Nanobody variants against a CFEM domain-containing protein

The target, a CFEM domain-containing protein: MKLTTLLAVTLATLAASQTINDVPKCAIPCLDDAIKSKTSCDVKDYKCVCKKENFRKVQGAATACVVQKCGSDVALQQVLPATRKLCAAQ

The starting nanobody, numbered sequentially along its chain: QVQLQESGGGLVQAGGSLRLSCAASAALSDFWVMGWYRQAPGKERAAAAAALINGRTLAADSVKGRFTISRDNAKNTVYLQMNSLKPEDTAVYYCAAYDLDDSGRIYWGQGTQVTVSS

Structure prediction before any mutation:
């Protein structure tokens, strides 16, 4: 594997990993459950999840759980911006 | 290009109320989140309240019970009713809309000053 290929793979992997790691841990089960129940996406396939039709379904199904598990403030201040950044990176 | 126009800011005494308006140049169904952000002097911009496309609303703990966000889809307008205002609510308030088709796109208004005197 060429050095440039290794750097590109590791940078892309780090960016995707850091983006999901910015999502508060309390929200992850809510998101995973919503992805499973409302879409045909693999749970960690964020390119699939972030498509308009899938994202709308996941948001609709996950929000009450996120508020219950994380609180409204964490949902607003941390989960929303982190999920936007996750989808923007796709 | 979506434009957002805020209005309703001003000077108000502590305990008072203001209603902010944000008129969008596009249907509100084009956005998966519309919300109000605020930036106090020397602080980072932070979310105060948001309305999701499914009708659910979120509020920061610092404004919960005092601020109510609402939508008028017919007028493409989002409102922030601010009651029981405190000096710490003093900030520039920005309307924001998260584009449904391009998740990397956020539209911002130019901001409206809210000043709460003690």

All structures and binding changes here come from computational prediction, and none is measured in the lab.

Q: What happens when the starting nanobody receives p.Leu58Glu in CDR2 and p.Gly104Ser in CDR3?

A: The pair is predicted to weaken binding greatly, and no reliable complex emerges. Binder Leu58 normally rests against the target's Ala75, Leu76 and Leu80, while binder Gly104 only grazes the target. Burying a charge against those nonpolar residues is the likelier problem. The starting sequence remains the working design.

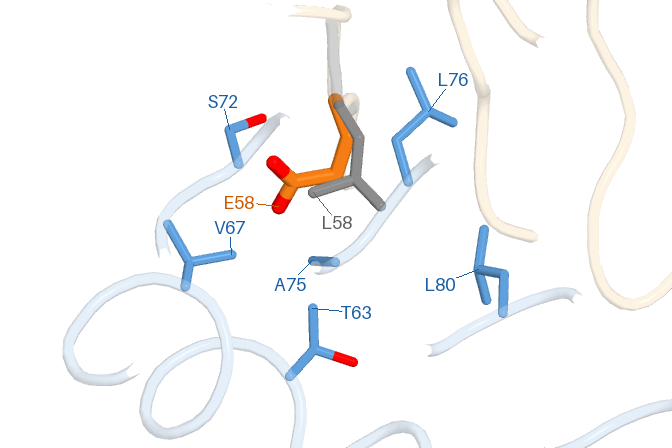
The p.Leu58Glu mutation overlaid on the earlier pose near target Ala75, Leu76 and Leu80, with the old side chain gray, the new one orange and target residues blue. Throughout, dashed lines are the polar contacts of just the one model drawn; a bond that most other predictions lack is treated as absent in the text.

Q: How does a variant with p.Leu52Asn in CDR2 and p.Leu100Met, p.Ser103Tyr and p.Ile106Gln in CDR3 compare?

A: Predicted binding is essentially unchanged, so the variant is set aside. Binder Ser103 lies against target Cys87, and tyrosine also reaches the target's Cys50, Phe55, Arg84 and Ala88. Binder Asn52, however, gives up leucine's contacts with target Thr63 and Leu80, while Met100 and Gln106 keep their predecessors' partners. Gains and losses may cancel.

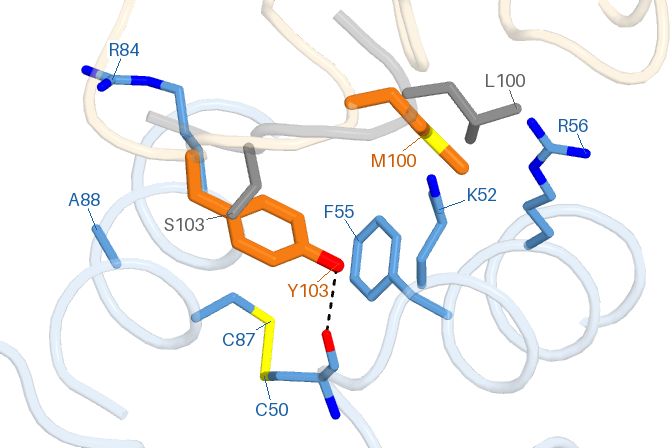
The p.Ser103Tyr and p.Leu100Met mutations with target Cys50, Lys52, Phe55, Cys87 and Ala88.

Q: What do p.Ser103Pro and p.Gly104Ser do together in CDR3?

A: They are computed to be favorable, and this variant becomes the working design. Binder Pro103 retains the contact with target Cys87, adds Ala88 and forms a backbone hydrogen bond to Arg84. Binder Ser104, like glycine, stays at the fringe. Both substitutions restrict backbone motion and may steady the loop, though their effects cannot be separated.

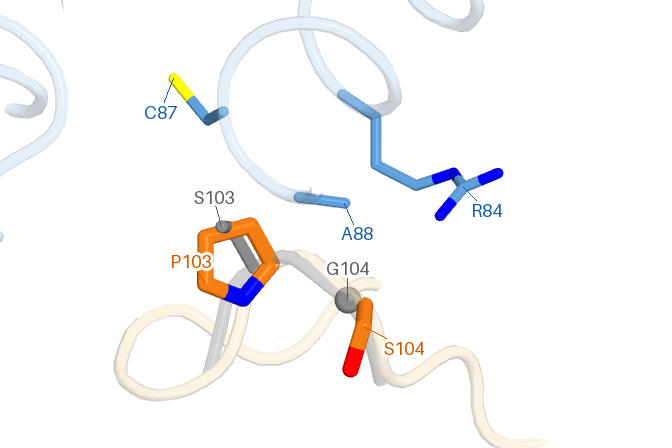
The p.Ser103Pro and p.Gly104Ser mutations beside target Arg84, Cys87 and Ala88.

Q: What follows from p.Arg56Trp, p.Leu58Met and p.Ala59Asn in CDR2, along with p.Ser104Thr?

A: The combination is predicted to weaken binding and is dropped. Binder Trp56 adds target Val67 to arginine's partners, Thr63 and Ala64, and binder Thr104 engages target Arg84 and Ala88. Binder Asn59 keeps a backbone hydrogen bond to target Ser72. Yet binder Met58 trades target Leu80 for Val67, and binder Leu52 also leaves Leu80. Bulk may displace CDR2, but the contacts give no clear cause.

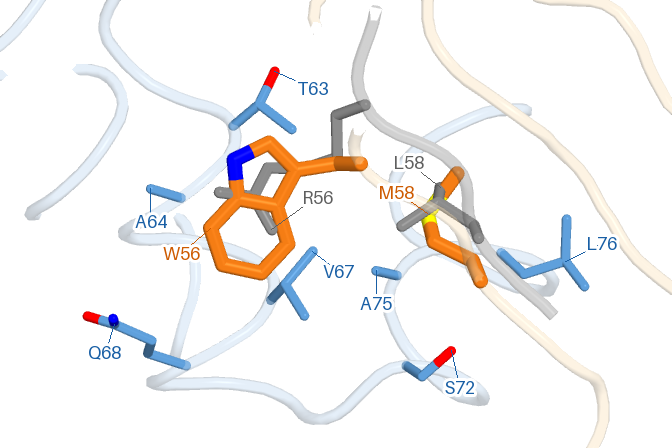
The p.Leu58Met and p.Arg56Trp mutations near target Thr63, Ala64, Val67, Ala75 and Leu76.

Q: And p.Ala50Arg in CDR2 with p.Asp101Thr in CDR3?

A: This pair is computed to be strongly unfavorable and yields no dependable pose. Threonine cannot preserve binder Asp101's salt bridge to target Lys52. Arginine puts a long, charged side chain where binder Ala50 just brushes target Leu76 and Leu80. Either change could be responsible, and neither is kept.

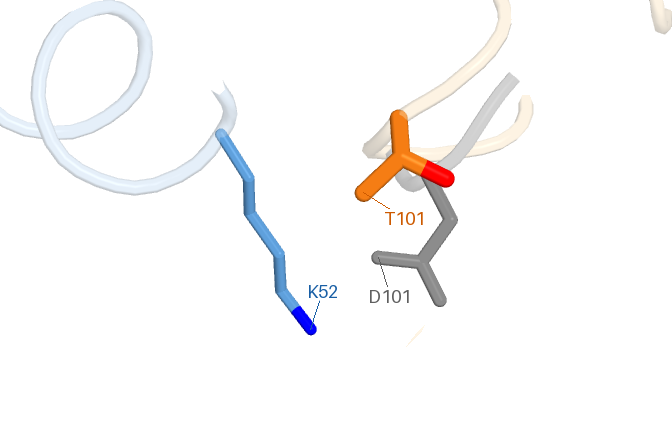
The p.Asp101Thr mutation overlaid on the earlier pose beside target Lys52.

Q: How does the working design respond to p.Arg56Asn, p.Leu58Asn, p.Ala59Gln and, in CDR3, p.Tyr98Asp?

A: The set is predicted to weaken binding sharply and is discarded. Binder Asp98 replaces tyrosine's packing on target Arg84 with a salt bridge. Binder Asn58 hydrogen-bonds to target Ser72 but abandons Ala75 and Leu80. Binder Asn56 and Gln59 make only glancing contact. The new polar bonds apparently fail to repay the lost packing.

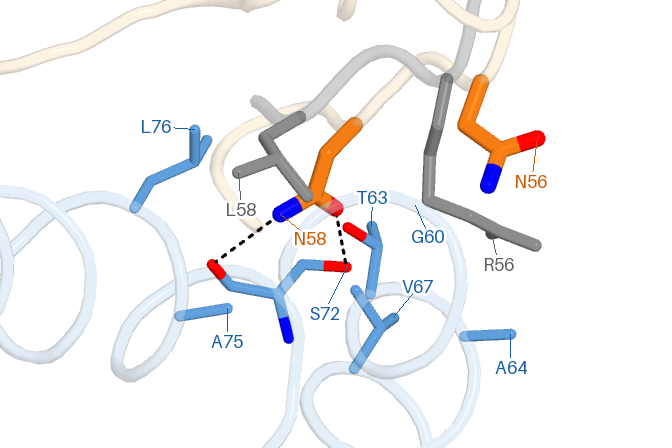
The p.Leu58Asn and p.Arg56Asn mutations near target Thr63, Ser72, Ala75 and Leu76.

Q: What comes of pairing p.Leu58Ser with p.Asp101Asn?

A: The result is computed to be highly unfavorable, with no trustworthy pose, so the working design stands. Serine is too small and polar to cover the target's Ala75, Leu76 and Leu80 as leucine does. Asparagine resembles binder Asp101 in shape but lacks the charge that pairs with target Lys52. Both losses plausibly matter.

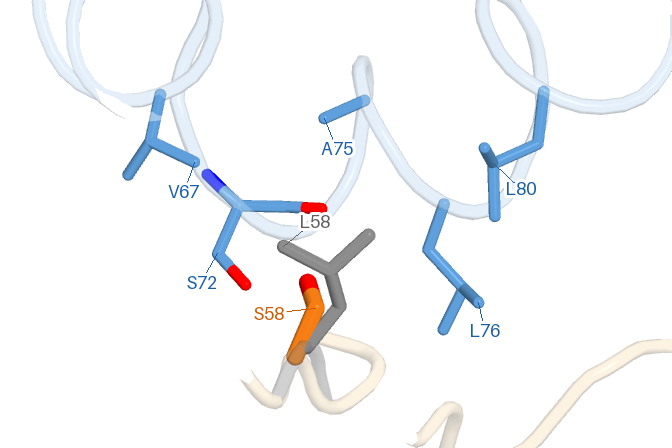
The p.Leu58Ser mutation overlaid on the earlier pose near target Ala75, Leu76 and Leu80.

Q: What about p.Leu52His, p.Arg56Ile, p.Leu58Phe and p.Tyr98Phe?

A: These are computed to be roughly neutral and are not adopted. Binder His52 exchanges packing on target Leu80 for hydrogen bonds to Gln59 and Thr63, while binder Ile56 keeps arginine's partners. Binder Phe58 covers the target's Val67, Ala75 and Leu76. Binder Phe98 holds target Arg84 and adds Leu80. Keeping positions 58 and 98 largely nonpolar may explain the tolerance, and the tyrosine hydroxyl seems dispensable.

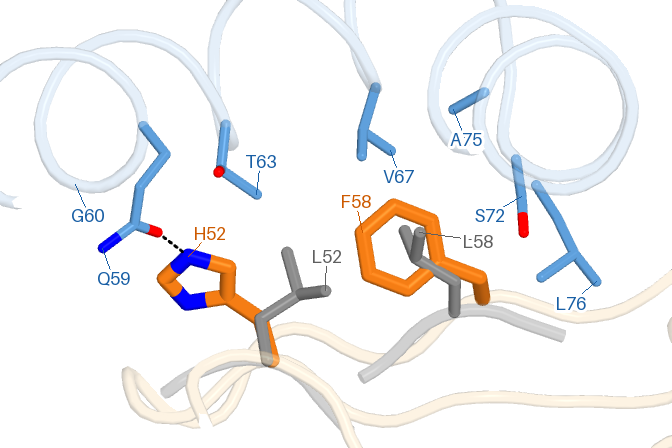
The p.Leu58Phe and p.Leu52His mutations with target Gln59, Thr63, Val67, Ala75 and Leu76.

Q: Does predicted binding shift with p.Arg56Ser and p.Leu100Phe?

A: It stays about level, and the working design is retained. Binder Ser56 largely withdraws from target Thr63 and Ala64, whereas binder Phe100 keeps leucine's contact with target Lys52 and adds target Arg56. Either the binder's arginine contributes little, or the ring compensates by lying along the stems of those basic residues.

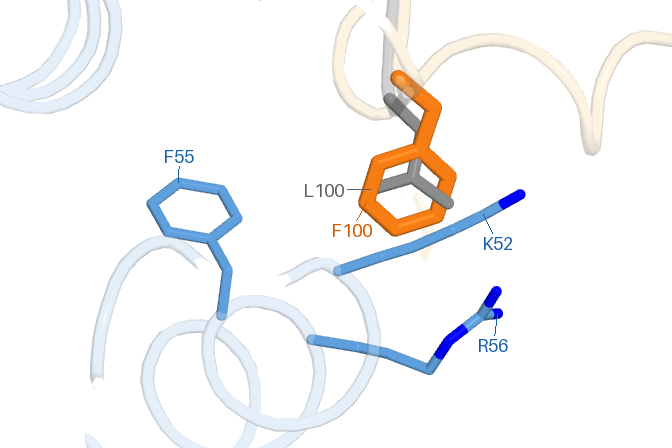
The p.Leu100Phe mutation beside target Lys52, Phe55 and Arg56.

Q: What is the effect of p.Leu52Thr with p.Pro103Gln?

A: No appreciable change in binding is predicted, and neither mutation carries forward. Binder Thr52 loses leucine's packing against target Thr63 and Leu80. Binder Gln103 swaps target Ala88 for Phe55, while keeping Cys87 and the backbone hydrogen bond to Arg84. Neither binder Leu52 nor the proline ring appears essential.

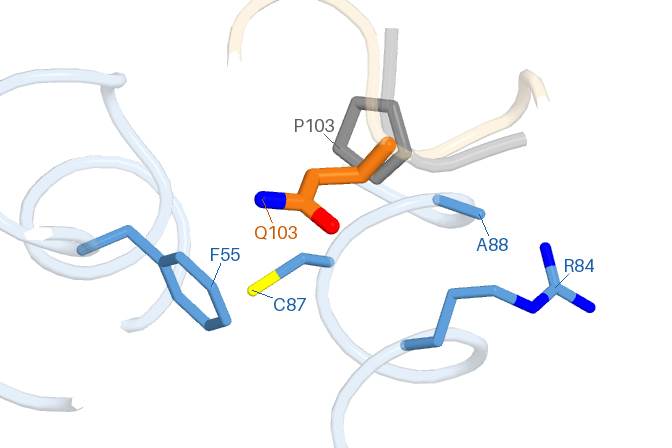
The p.Pro103Gln mutation among target Phe55, Arg84, Cys87 and Ala88.

Q: How do p.Leu52Arg, p.Leu58Trp, p.Tyr98Arg and p.Leu100Met fare together?

A: They are predicted to weaken binding severely, leaving no credible pose, and are rejected. Binder Arg98 would bring positive charge up to target Arg84, where tyrosine sits comfortably. Arginine at binder position 52 could crowd target Thr63 and Leu80, and tryptophan at 58 could be too large for the surface around target Leu76. Binder Met100, tolerated earlier, is less suspect.

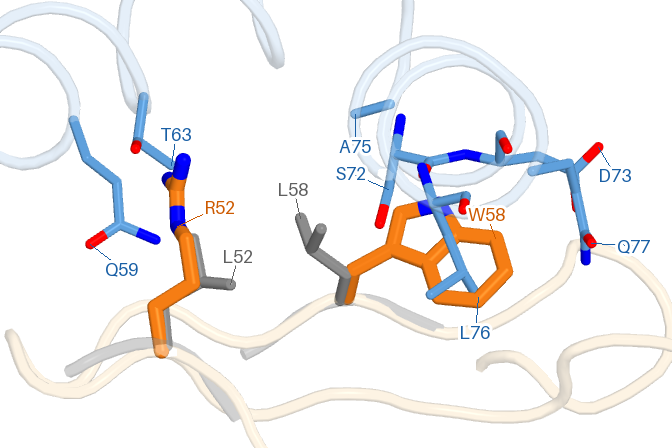
The p.Leu58Trp and p.Leu52Arg mutations overlaid on the earlier pose near target Gln59, Thr63, Ala75 and Leu76.

Q: What happens with p.Arg56Met and p.Pro103Leu?

A: This variant is predicted to strengthen binding and takes over as the working design. Binder Met56 covers target Thr63 and Ala64 as arginine does, without the charge. Binder Leu103 trades target Ala88 for Phe55, retaining Cys87 and the backbone bond to Arg84. Glutamine makes those same contacts, so any advantage here may lie in leucine's nonpolar character. Binder Asn54 also gains a hydrogen bond to the backbone of target Gly60.

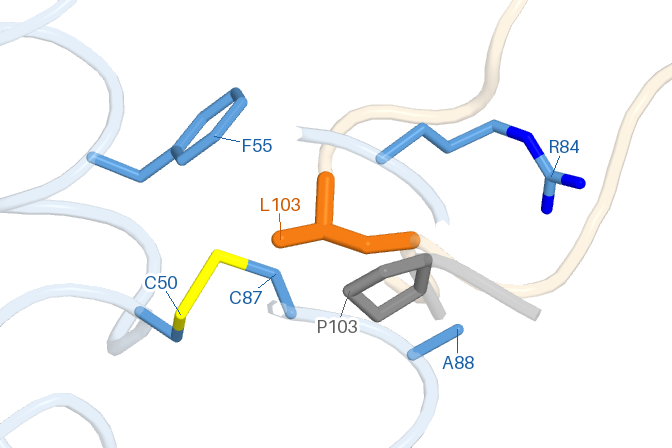
The p.Pro103Leu mutation with target Cys50, Phe55, Arg84, Cys87 and Ala88.

Q: What if CDR2 receives p.Ile53Pro, p.Asn54Gly, p.Met56Leu and p.Leu58Ile?

A: The change is computed to be favorable, making this the new working design. Binder Ile58 keeps target Leu76 and exchanges Ala75 for Thr63, Val67 and Ser72. Binder Pro53, replacing a marginal isoleucine, meets target Arg56. Binder Leu56 shifts to target Gly60, whose hydrogen bond with binder Asn54 disappears. In CDR1, Phe31 engages target Lys52 and Arg56 as binder Trp32 loses contacts. Proline and glycine may reshape CDR2 and reseat the nanobody, but no single mutation can be credited.

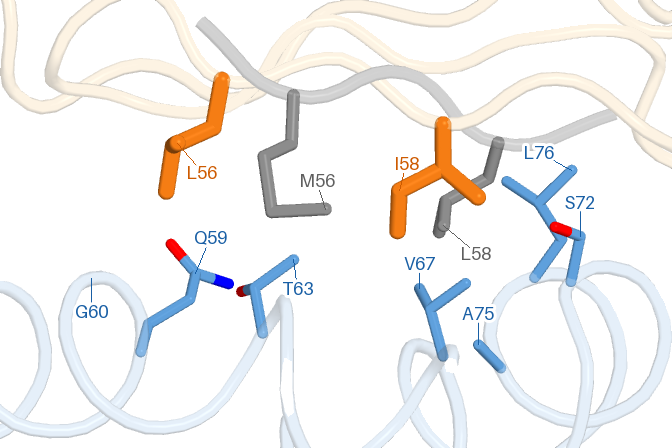
The p.Leu58Ile and p.Met56Leu mutations near target Gly60, Thr63, Val67, Ser72 and Leu76.

Q: How do p.Ile58Glu and p.Leu103Ala affect this working design?

A: They are predicted to weaken binding substantially and are left behind. Binder Glu58 hydrogen-bonds to target Ser72, but loses Thr63 and places a charge beside Val67 and Leu76. Binder Ala103 keeps the backbone bond to target Arg84 yet no longer reaches Cys87. Poorer nonpolar cover at both sites is a reasonable explanation.

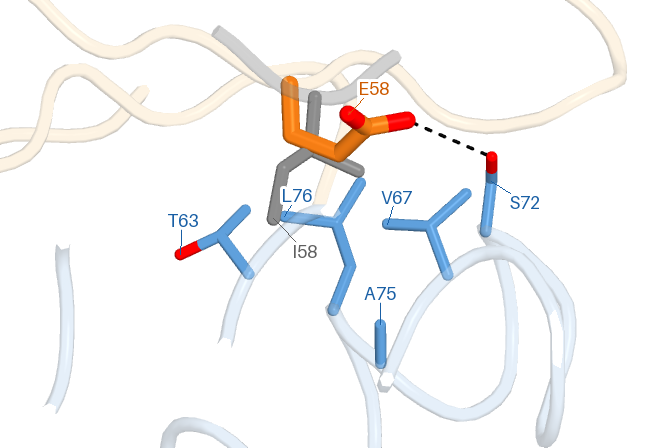
The p.Ile58Glu mutation beside target Thr63, Val67, Ser72 and Leu76.

Q: What results from p.Ala50Lys plus p.Leu100Asn?

A: The variant is computed to be very unfavorable, lacks a reliable pose and is not kept. Like arginine earlier, lysine at binder position 50 would push bulk and charge toward target Leu76 and Leu80. Binder Leu100 now lies against target Phe55 and Arg56, which a short amide probably covers poorly.

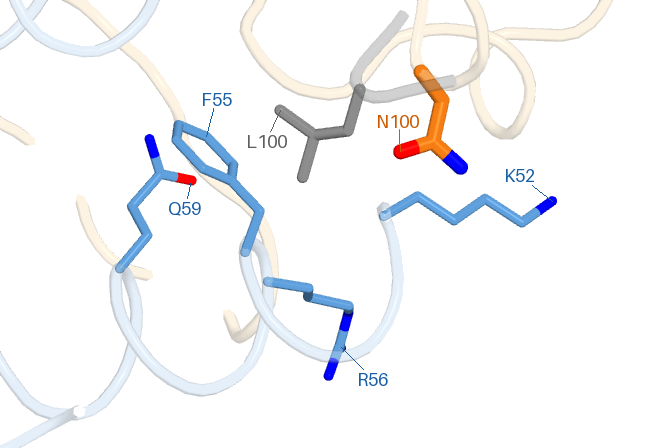
The p.Leu100Asn mutation overlaid on the earlier pose near target Lys52, Phe55 and Arg56.

Q: And p.Leu56Trp with p.Leu100Gln?

A: The pair is predicted to weaken binding, so the working design stays. Binder Trp56 moves from target Gly60 to Thr63 and Ala64. Binder Gln100 hydrogen-bonds to target Arg56 and touches Lys52, but leaves Phe55. Binder Phe31 and Pro53 lose their hold on target Arg56 while binder Trp32 returns, suggesting a drift toward the earlier seating.

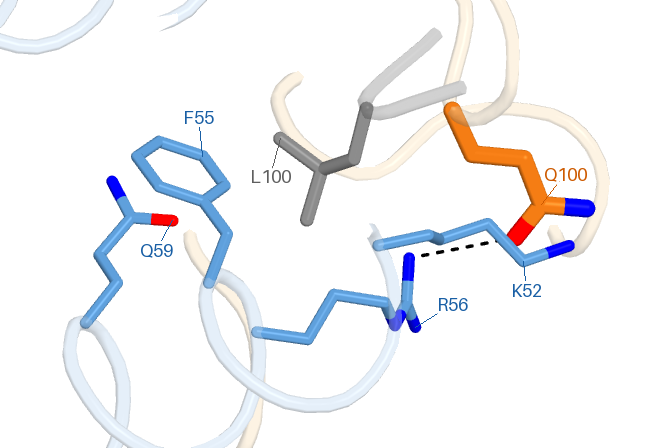
The p.Leu100Gln mutation with target Lys52, Phe55, Arg56 and Gln59.

Q: What do p.Val33Ala in CDR1 and p.Leu56Asn do?

A: They are computed to be about neutral and are not carried forward. Binder Val33 only skims target Gln59, so alanine forfeits little. Binder Asn56 replaces packing on target Gly60 with a hydrogen bond to its backbone, and touches Thr63. Binder Trp32 again gains contacts as Phe31 loses them, so that switch alone does not explain the preceding variant's decline.

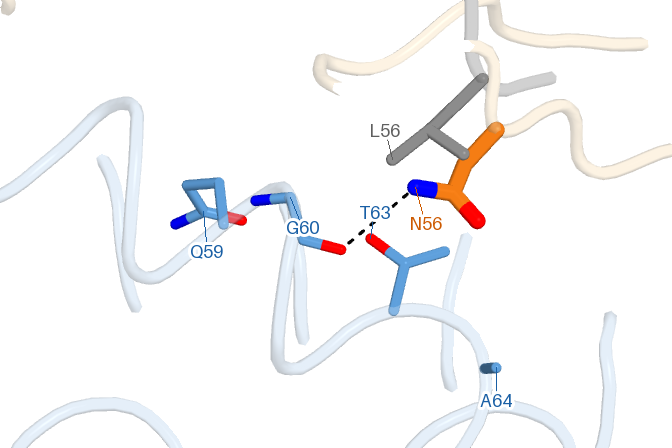
The p.Leu56Asn mutation near target Gln59, Gly60, Thr63 and Ala64.

Q: How does a variant with p.Asp30Ser in CDR1 and p.Tyr98Asn compare?

A: It is computed to be unfavorable and is not adopted. Binder Asp30 forms a salt bridge with target Arg56, whereas serine makes no lasting contact. Binder Asn98 scarcely reaches target Arg84, which the tyrosine ring covers. Each mutation thus removes a partner from a target arginine, and either could account for the loss.

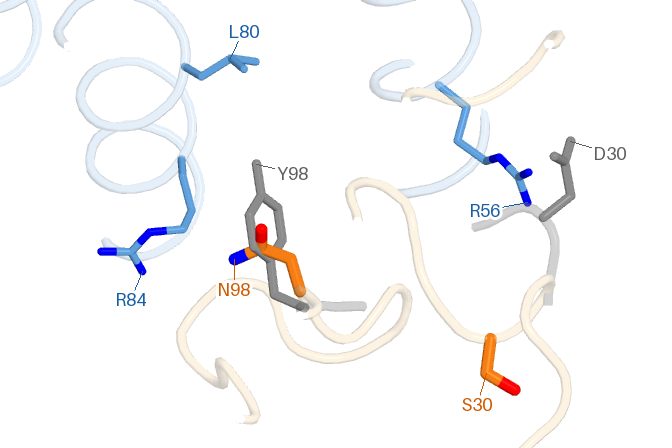
The p.Tyr98Asn and p.Asp30Ser mutations with target Arg56, Leu80 and Arg84.

The best design overall carries p.Ile53Pro, p.Asn54Gly, p.Arg56Leu, p.Leu58Ile, p.Ser103Leu and p.Gly104Ser. It has a confidently modelled interface and is predicted to bind far more strongly than the starting nanobody.

Its sequence: QVQLQESGGGLVQAGGSLRLSCAASAALSDFWVMGWYRQAPGKERAAAAAALPGGLTIAADSVKGRFTISRDNAKNTVYLQMNSLKPEDTAVYYCAAYDLDDLSRIYWGQGTQVTVSS

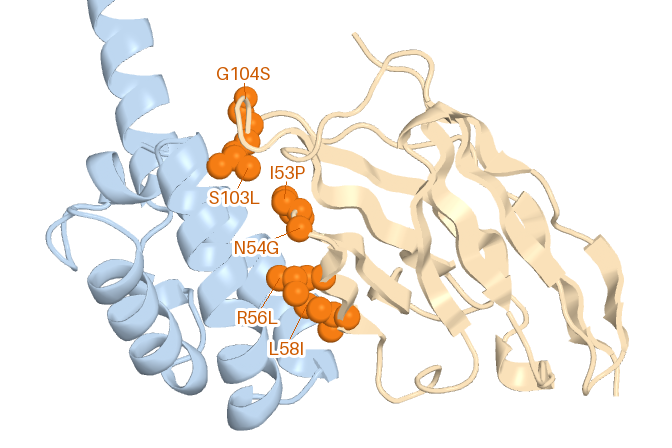
The whole final complex, with the target pale blue, the binder pale orange and side chains that differ from the start as orange spheres.

Because every variant combines mutations, the preferences at single positions are inferences. On this helical surface, the predictions favor a medium-sized hydrophobic residue at binder position 58, notably isoleucine, against target Val67 and Leu76. They favor leucine at 103 against target Cys87 and Ala88, with a backbone bond to Arg84. An aromatic ring suits binder position 98 beside target Arg84, and a nonpolar side chain suits 100 near target Phe55 and Arg56.

They also favor keeping binder Asp30 and Asp101, paired with target Arg56 and Lys52 respectively, and the Pro53 and Gly54 pair in CDR2. Binder Phe31 and Ile106 add packing, while framework Ala47, Asp61 and Lys64 contact target Gln77, Asp73 and Ser72 respectively, though none is tested on its own. Binder positions 52 and 56 accept varied side chains.

The predictions argue against polar or charged residues at binder position 58, long basic residues at 50, tryptophan at 56 or 58, amides at 100, and removing the ring at 98 or the charge at 101. Here, a new hydrogen bond or salt bridge is seldom predicted to improve binding when it costs nonpolar packing.